Researcher: The target is the putative bidirectional hydrogenase complex protein HoxE, from Bacillota.

Target sequence: MSFCYKLDKDKFDEFSNYLDTMKGVKGAVMPALQKCQNLFSYIPEAVVDLMALKLGVSSSEIYGVATFYSQFSLKAKGEHEICVCLGTACYVNGSDRILKSLSDKLGVEVGDTSEDGKITLTEARCVGECGKSPVVMIDGDEFRENVELSDIDDIINKLRKVG

Starting minibinder sequence: PSFLERFKAMSDEEFLELARRYGDVEVFFMAYEGLKEENGGRYTVKELEDAINLAFRARELLEEWRRRN

This is the structural model for those sequences.
Amino acid sequence: MSFCYKLDKDKFDEFSNYLDTMKGVKGAVMPALQKCQNLFSYIPEAVVDLMALKLGVSSSEIYGVATFYSQFSLKAKGEHEICVCLGTACYVNGSDRILKSLSDKLGVEVGDTSEDGKITLTEARCVGECGKSPVVMIDGDEFRENVELSDIDDIINKLRKVG
Amino acid sequence: PSFLERFKAMSDEEFLELARRYGDVEVFFMAYEGLKEENGGRYTVKELEDAINLAFRARELLEEWRRRN
């Protein structure tokens, strides 16, 4: 379990105090999750435990709400996103090997964020740029085309250094 | 004593040595998982908050140490 670098003392104290104001409030789980998502950009496990204790509800109830609504993320999102295109043309040109290499070097599965909090690895069906496959999309708007296995370290290292 | 109790009792010098060795994330993990495993997983709000604040304490001490060294 990683401790999110975006979680700081001031934000934690604000959230903890907020929960104190919500004791006894009917339906407090949804507003508390919204506050948590707004402050931390995701829902940390230890914070769910705090919500359960302070609000007097089960962790299962909190997770049920958090997983039902798409606005909540149970995993820390990285500062950067690497999205590998797995459309048919990209797959034929080796995008699966690119995805595997990224997964291995980042130490994460697809959908997860690296332990340093920098990079989230995702996949998508190819939309719009398959002519230059394999294609990797950085942060939703920067395309890296004709990506080879030799490019992977450079891509990762540049994103980790940006900070 | 639990990891939480041991870590809370440390001086800043002792705790910095621990934090330099393991990092703030691992120090938090030790305390937090220890809470979940002890006394049938029963712990108070105070204990949970203290475990979380250990991570902040470790991070602060590490940042200060790096500025001096």
């Amino acid at each position: 379990m990683s401790f999110c670098y975006k979680l700081d003392k001031d934000k934690f104290d604000e959230f903890s105090n907020y929960l104190d104001t919500m004791k006894g409030v009917k339906g407090a789980v949804m507003p508390a999750l919204q506050k948590c998502q707004n402050l931390f950009s995701y829902i940390p496990e230890a914070v769910v435990d705090l919500m359960a204790l302070k609000l007097g509800v089960s962790s299962s109830e909190i997770y049920g709400v958090a997983t039902f609504y798409s606005q909540f993320s149970l995993k820390a999102k990285g500062e950067h996103e690497i999205c590998v295109c797995l459309g048919t043309a990209c797959y034929v040109n080796g995008s699966d090997r690119i995805l595997k290499s990224l997964s291995d070097k980042l130490g994460v599965e697809v959908g997860d964020t690296s332990e340093d909090g920098k990079i989230t690895l995702t996949e998508a069906r190819c939309v719009g740029e398959c002519g230059k496959s394999p294609v990797v999309m950085i942060d939703g708007d920067e395309f890296r085309e004709n990506v080879e296995l030799s490019d992977i370290d450079d891509i990762i290292n540049k994103l980790r250094k940006v900070g | 004593p639990s990891f939480l109790e041991r870590f809370k009792a440390m001086s800043d010098e002792e705790f910095l040595e621990l934090a330099r060795r393991y990092g703030d994330v691992e120090v938090f993990f030790m305390a937090y998982e220890g809470l979940k495993e002890e006394n049938g997983g029963r712990y108070t709000v105070k204990e949970l908050e203290d475990a979380i604040n250990l991570a902040f304490r470790a991070r602060e001490l590490l940042e200060e140490w790096r500025r001096r060294n």

Modeller: All structures and binding outcomes here are computed predictions, with none measured in an experiment.

Researcher: Phe28, in the binder's third helix, rests against target Phe3 and Ala46. What does Phe28Glu do?

Modeller: It scores below the starting design, our baseline. Glutamate touches target Cys4 instead, binder Ala55 loses target Phe3, and binder Glu33 ends up near the like-charged target Glu45. A carboxylate probably suits this nonpolar patch poorly.

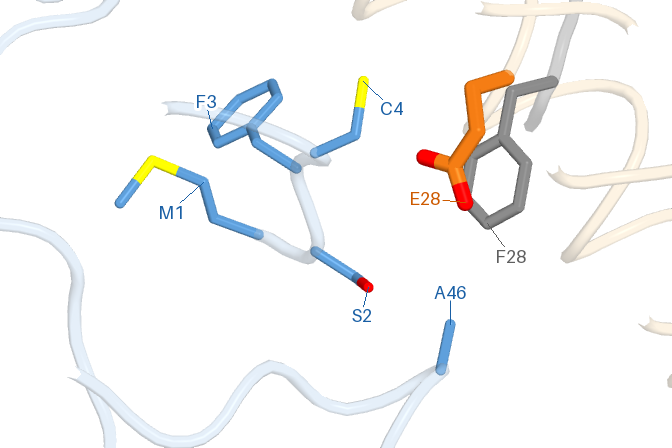
Phe28Glu, with the old side chain gray, the new one orange, and target residues including Phe3, Cys4 and Ala46 blue. Throughout, dashed lines are the polar contacts of just the one model drawn; the text counts only contacts that most of the models share.

Researcher: What about Tyr32Asp + Ala55Leu? Binder Tyr32, in helix 3, touches target Glu45 and Ala46 and hydrogen-bonds to Asp49, while Ala55, in helix 4, meets target Phe3.

Modeller: The pair underperforms badly in silico, and no reliable bound arrangement emerges. Aspartate may be repelled by the two target acids, but the replacements' effects cannot be separated.

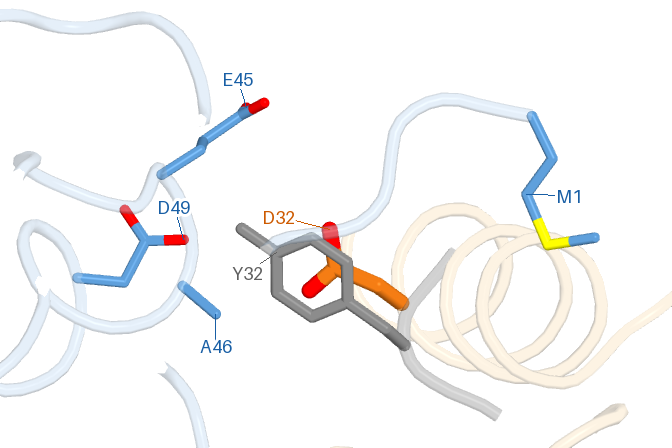
Tyr32Asp beside target Met1, Glu45, Ala46 and Asp49.

Researcher: In helix 4, binder Val45 lies against target Leu53 and Lys54. How does Val45Lys fare?

Modeller: It scores far below the baseline, leaving the binder's placement uncertain. Lysine may be too long for this spot, and its charge could repel target Lys54.

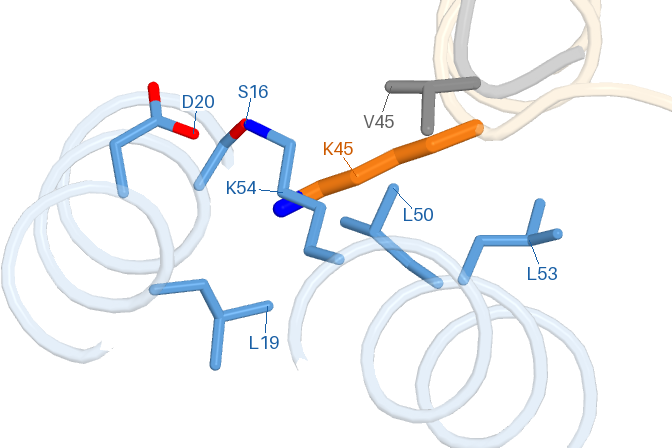
Val45Lys laid onto the earlier design's pose, near target Leu50, Leu53 and Lys54.

Researcher: And Ala55Met, where the binder's alanine touches target Phe3?

Modeller: That is predicted to boost binding and becomes the baseline. Methionine keeps target Phe3 and also reaches Leu7, so its flexible, nonpolar chain probably covers surface that alanine leaves open.

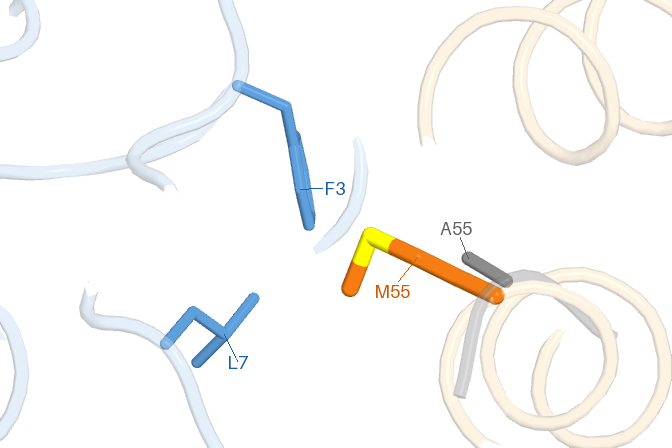
Ala55Met with target Phe3 and Leu7.

Researcher: Next door, binder Phe56 sits against target Leu7, Asp8, Lys9 and Phe12. What happens with Phe56Tyr?

Modeller: Predicted binding is greatly diminished, and the variant has no dependable docking position. Tyrosine adds only a hydroxyl, which suggests that the ring's tip has little room or no suitable polar partner.

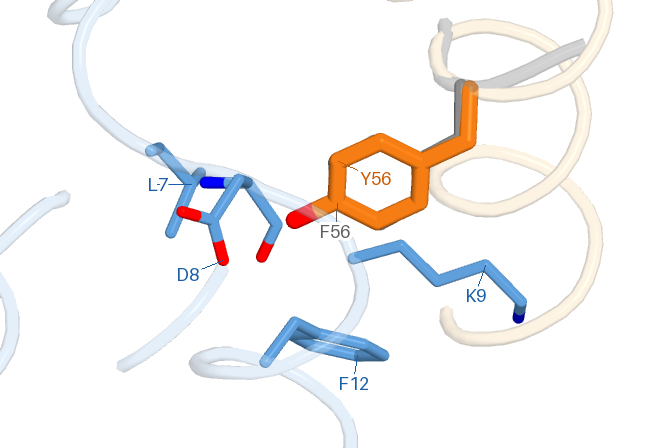
Phe56Tyr laid onto the earlier design's pose, with target Leu7, Asp8, Lys9 and Phe12.

Researcher: Binder Phe28 still contacts target Phe3 and Ala46. How does Phe28Asn compare?

Modeller: It scores far below the baseline. Asparagine retains only target Phe3, which gains contact with binder Tyr32 but loses Met55. Since a neutral replacement also suffers, loss of the large ring probably matters beyond any effect of charge.

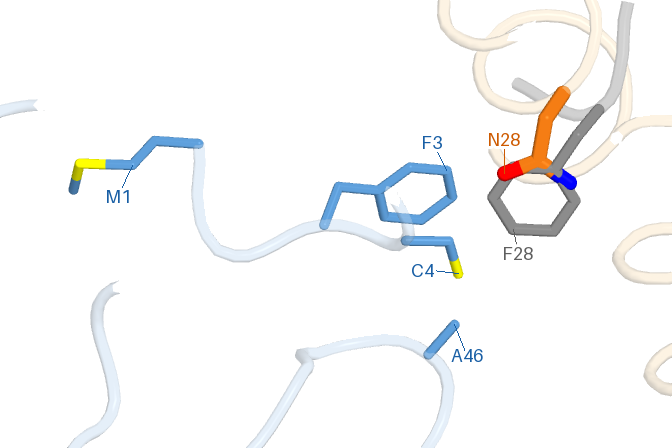
Phe28Asn among target Met1, Phe3, Cys4 and Ala46.

Researcher: Binder Phe29, also in helix 3, touches target Met1. What does Phe29Arg give?

Modeller: It outperforms the baseline in silico and is carried forward with Met55. Arginine makes no lasting target contact, so the contacts don't explain the gain. A charged side chain may simply suit an exposed edge.

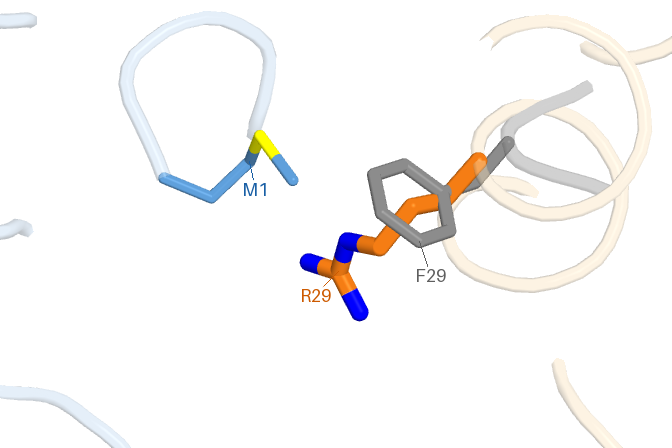
Phe29Arg with target Met1.

Researcher: Consider Val45Ala + Asn53Gly, both in helix 4. The valine leans on target Leu53 and Lys54, and the asparagine hydrogen-bonds to target Lys9.

Modeller: Together they score above the baseline, and both are kept. Alanine holds the same target neighbours, while glycine has no stable partner. The bond to Lys9 appears dispensable here, and a smaller residue at 45 may ease packing, but neither replacement can be credited alone.

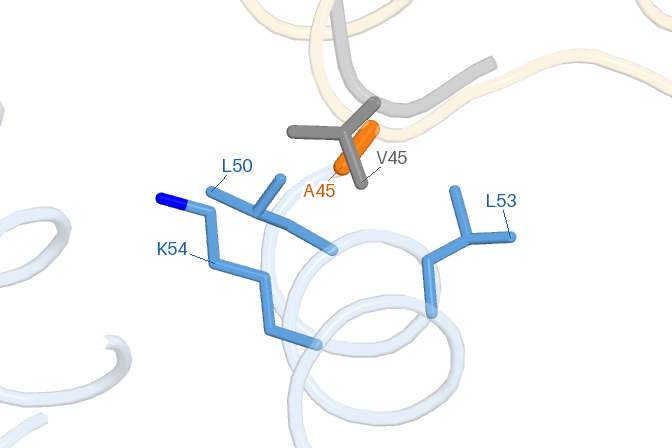
Val45Ala beside target Leu50, Leu53 and Lys54.

Researcher: With binder Ala45 now against target Leu53 and Lys54, what does Ala45Gln do?

Modeller: It is predicted to diminish binding sharply. Glutamine touches the same residues, but binder Glu49 loses its hydrogen bond to target Ser16. The longer side chain may disturb how helix 4 sits.

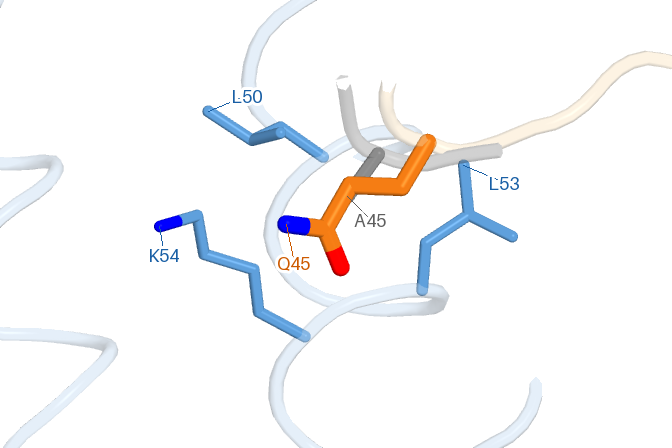
Ala45Gln with target Leu50, Leu53 and Lys54.

Researcher: And Ala45Met + Phe56Glu? That changes the binder's contact with target Leu53 and Lys54, plus the ring against target Leu7, Asp8, Lys9 and Phe12.

Modeller: This variant scores far below the baseline. The binder docks differently, with Met45 on target Ala52 and Leu53, and Glu56 making no consistent contact. Losing the aromatic packing is a plausible cause, though bulk at 45 could contribute.

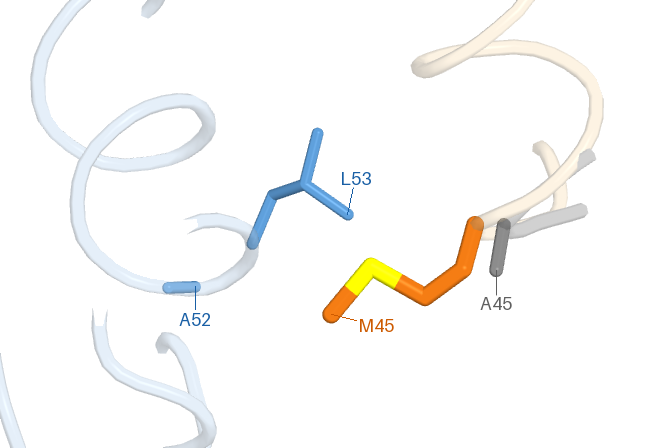
Ala45Met near target Ala52 and Leu53, with the old binder laid onto the new pose.

Researcher: What about Ala45Phe alone, at that same contact with target Leu53 and Lys54?

Modeller: In silico, it underperforms by a wide margin. The ring keeps both neighbours and adds target Leu50, while binder Val25 gains target Tyr5 and binder Ile52 gains Leu50. However, binder Glu49 loses its packing against target Leu50 and its salt bridge to Lys54. As with glutamine, extra bulk seems to unsettle Glu49.

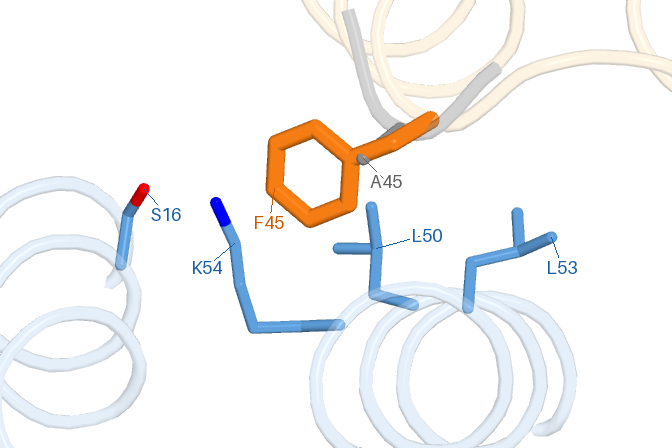
Ala45Phe among target Ser16, Leu50, Leu53 and Lys54.

Researcher: In the current baseline, binder Phe28 lies against target Met1 and Phe3. How does Phe28Met do?

Modeller: It scores below the baseline. The binder shifts and methionine meets target Pro44. Some contacts form elsewhere, but binder Lys36 loses its salt bridge to target Glu45, and binder Tyr43 and Ala45 both leave target Leu53. Nonpolar character alone seems insufficient, so the ring's shape probably counts.

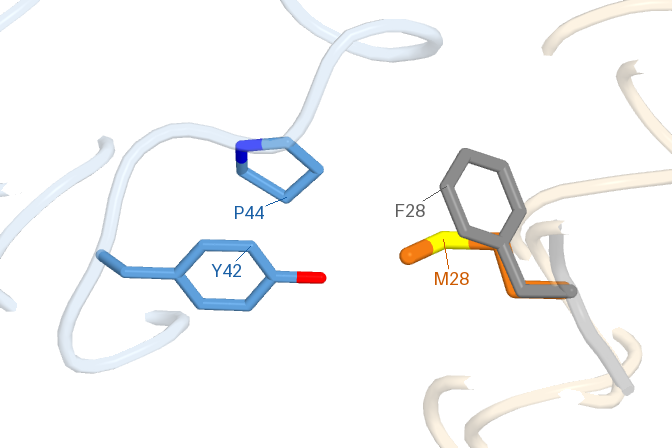
Phe28Met near target Tyr42 and Pro44, with the old binder laid onto the new pose.

Researcher: Tyr43, in the binder loop before helix 4, hydrogen-bonds to target Asp49 and touches Leu53. What is the effect of Tyr43Lys?

Modeller: It is predicted to diminish binding. Lysine lies against target Asp49 and forms a salt bridge with it, but neither it nor binder Ala45 touches target Leu53. The charge pair apparently cannot repay that lost packing.

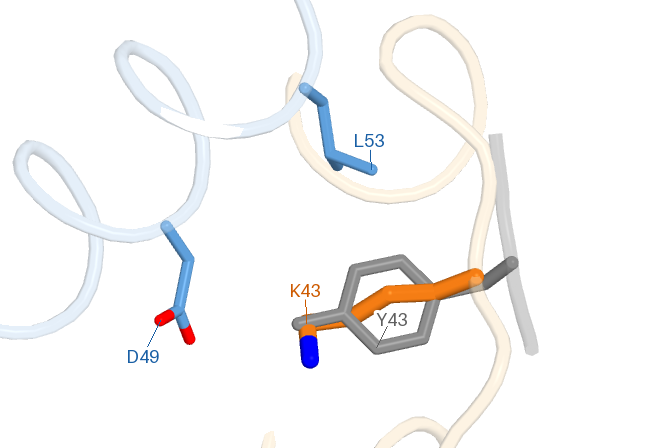
Tyr43Lys with target Asp49 and Leu53.

Researcher: The binder's own Phe3, in helix 1, has no regular contact with the target. What about Phe3Arg?

Modeller: It scores about level with the baseline and is not carried forward. Arginine also finds no target partner, consistent with a position outside the interface.

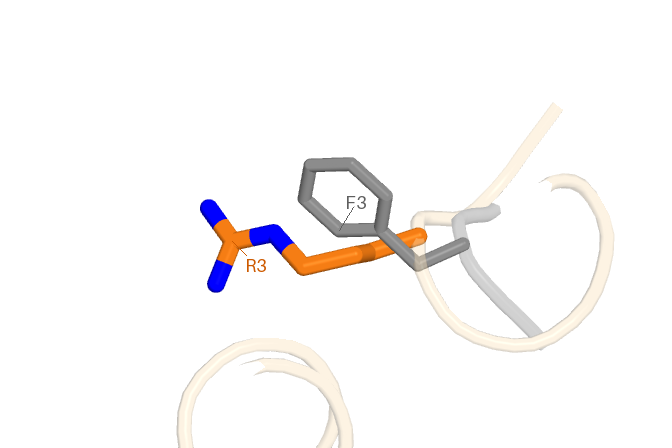
Phe3Arg on the binder, with no target residue close enough to be drawn.

Researcher: Binder Tyr32 now touches target Met1 and Ala46 and hydrogen-bonds to Asp49. How does Tyr32Leu fare?

Modeller: It underperforms heavily in silico. Leucine holds none of those contacts, probably because it lacks both tyrosine's reach and its hydroxyl.

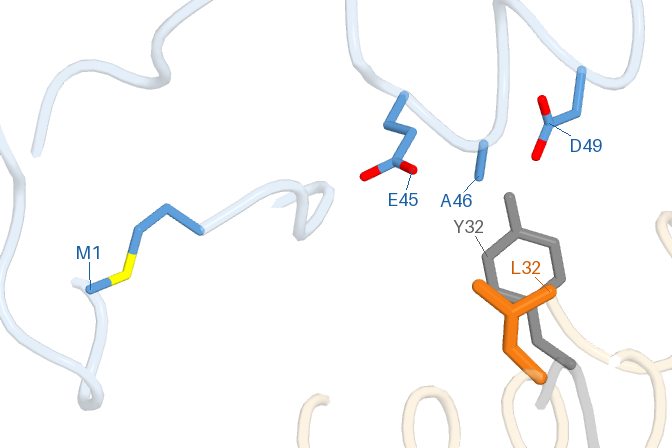
Tyr32Leu with target Met1, Glu45, Ala46 and Asp49.

Researcher: And Tyr32Val + Glu33Phe? The tyrosine has those same partners, while binder Glu33 has no settled target contact.

Modeller: The pair scores far below the baseline. Valine keeps only target Met1, and Phe33 finds no partner. Binder Val25 gains target Phe3, but binder Lys36 loses its bridge to target Glu45. Given the leucine result, losing tyrosine is the likelier cause, though this variant doesn't isolate it.

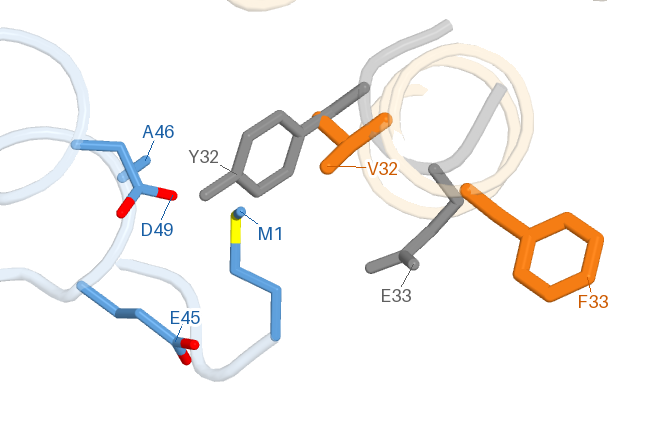
Tyr32Val + Glu33Phe with target Met1, Glu45, Ala46 and Asp49.

Researcher: Which design ranks highest overall?

Modeller: The one carrying Phe29Arg + Val45Ala + Asn53Gly + Ala55Met. It scores far above the start, and its interface is predicted with confidence.

Its sequence: PSFLERFKAMSDEEFLELARRYGDVEVFRMAYEGLKEENGGRYTAKELEDAIGLMFRARELLEEWRRRN

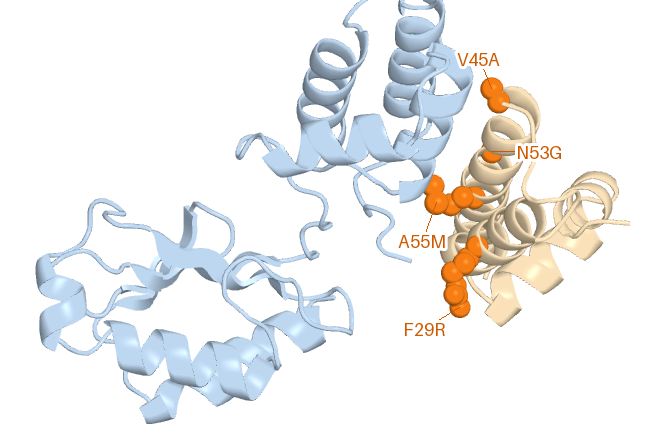
The whole final complex, with the target pale blue, the binder pale orange, and side chains that differ from the start as orange spheres.

Researcher: What does this target want from a binder?

Modeller: The predictions favor nonpolar packing along the target's N-terminal stretch. That means phenylalanine at binder position 28 against target Met1 and Phe3, methionine at 55 reaching target Leu7, and phenylalanine at 56 against target Leu7, Asp8, Lys9 and Phe12. They also favor tyrosines at binder positions 32 and 43, each combining packing with a hydrogen bond to target Asp49, and a small side chain at 45 facing target Leu53 and Lys54.

Other modelled contacts support these, though no variant replaces the residues involved. Binder Leu48 and Ile52 add nonpolar packing, binder Lys36 and Glu49 pair with target Glu45 and Lys54 respectively, and binder Arg59 hydrogen-bonds to the backbone of target Leu7. Binder positions 29 and 53 appear to need no target contact.

The predictions disfavor long or bulky residues at binder position 45, an added hydroxyl at 56, and giving up the rings at 28, 32 or 43, even when a salt bridge is gained in exchange.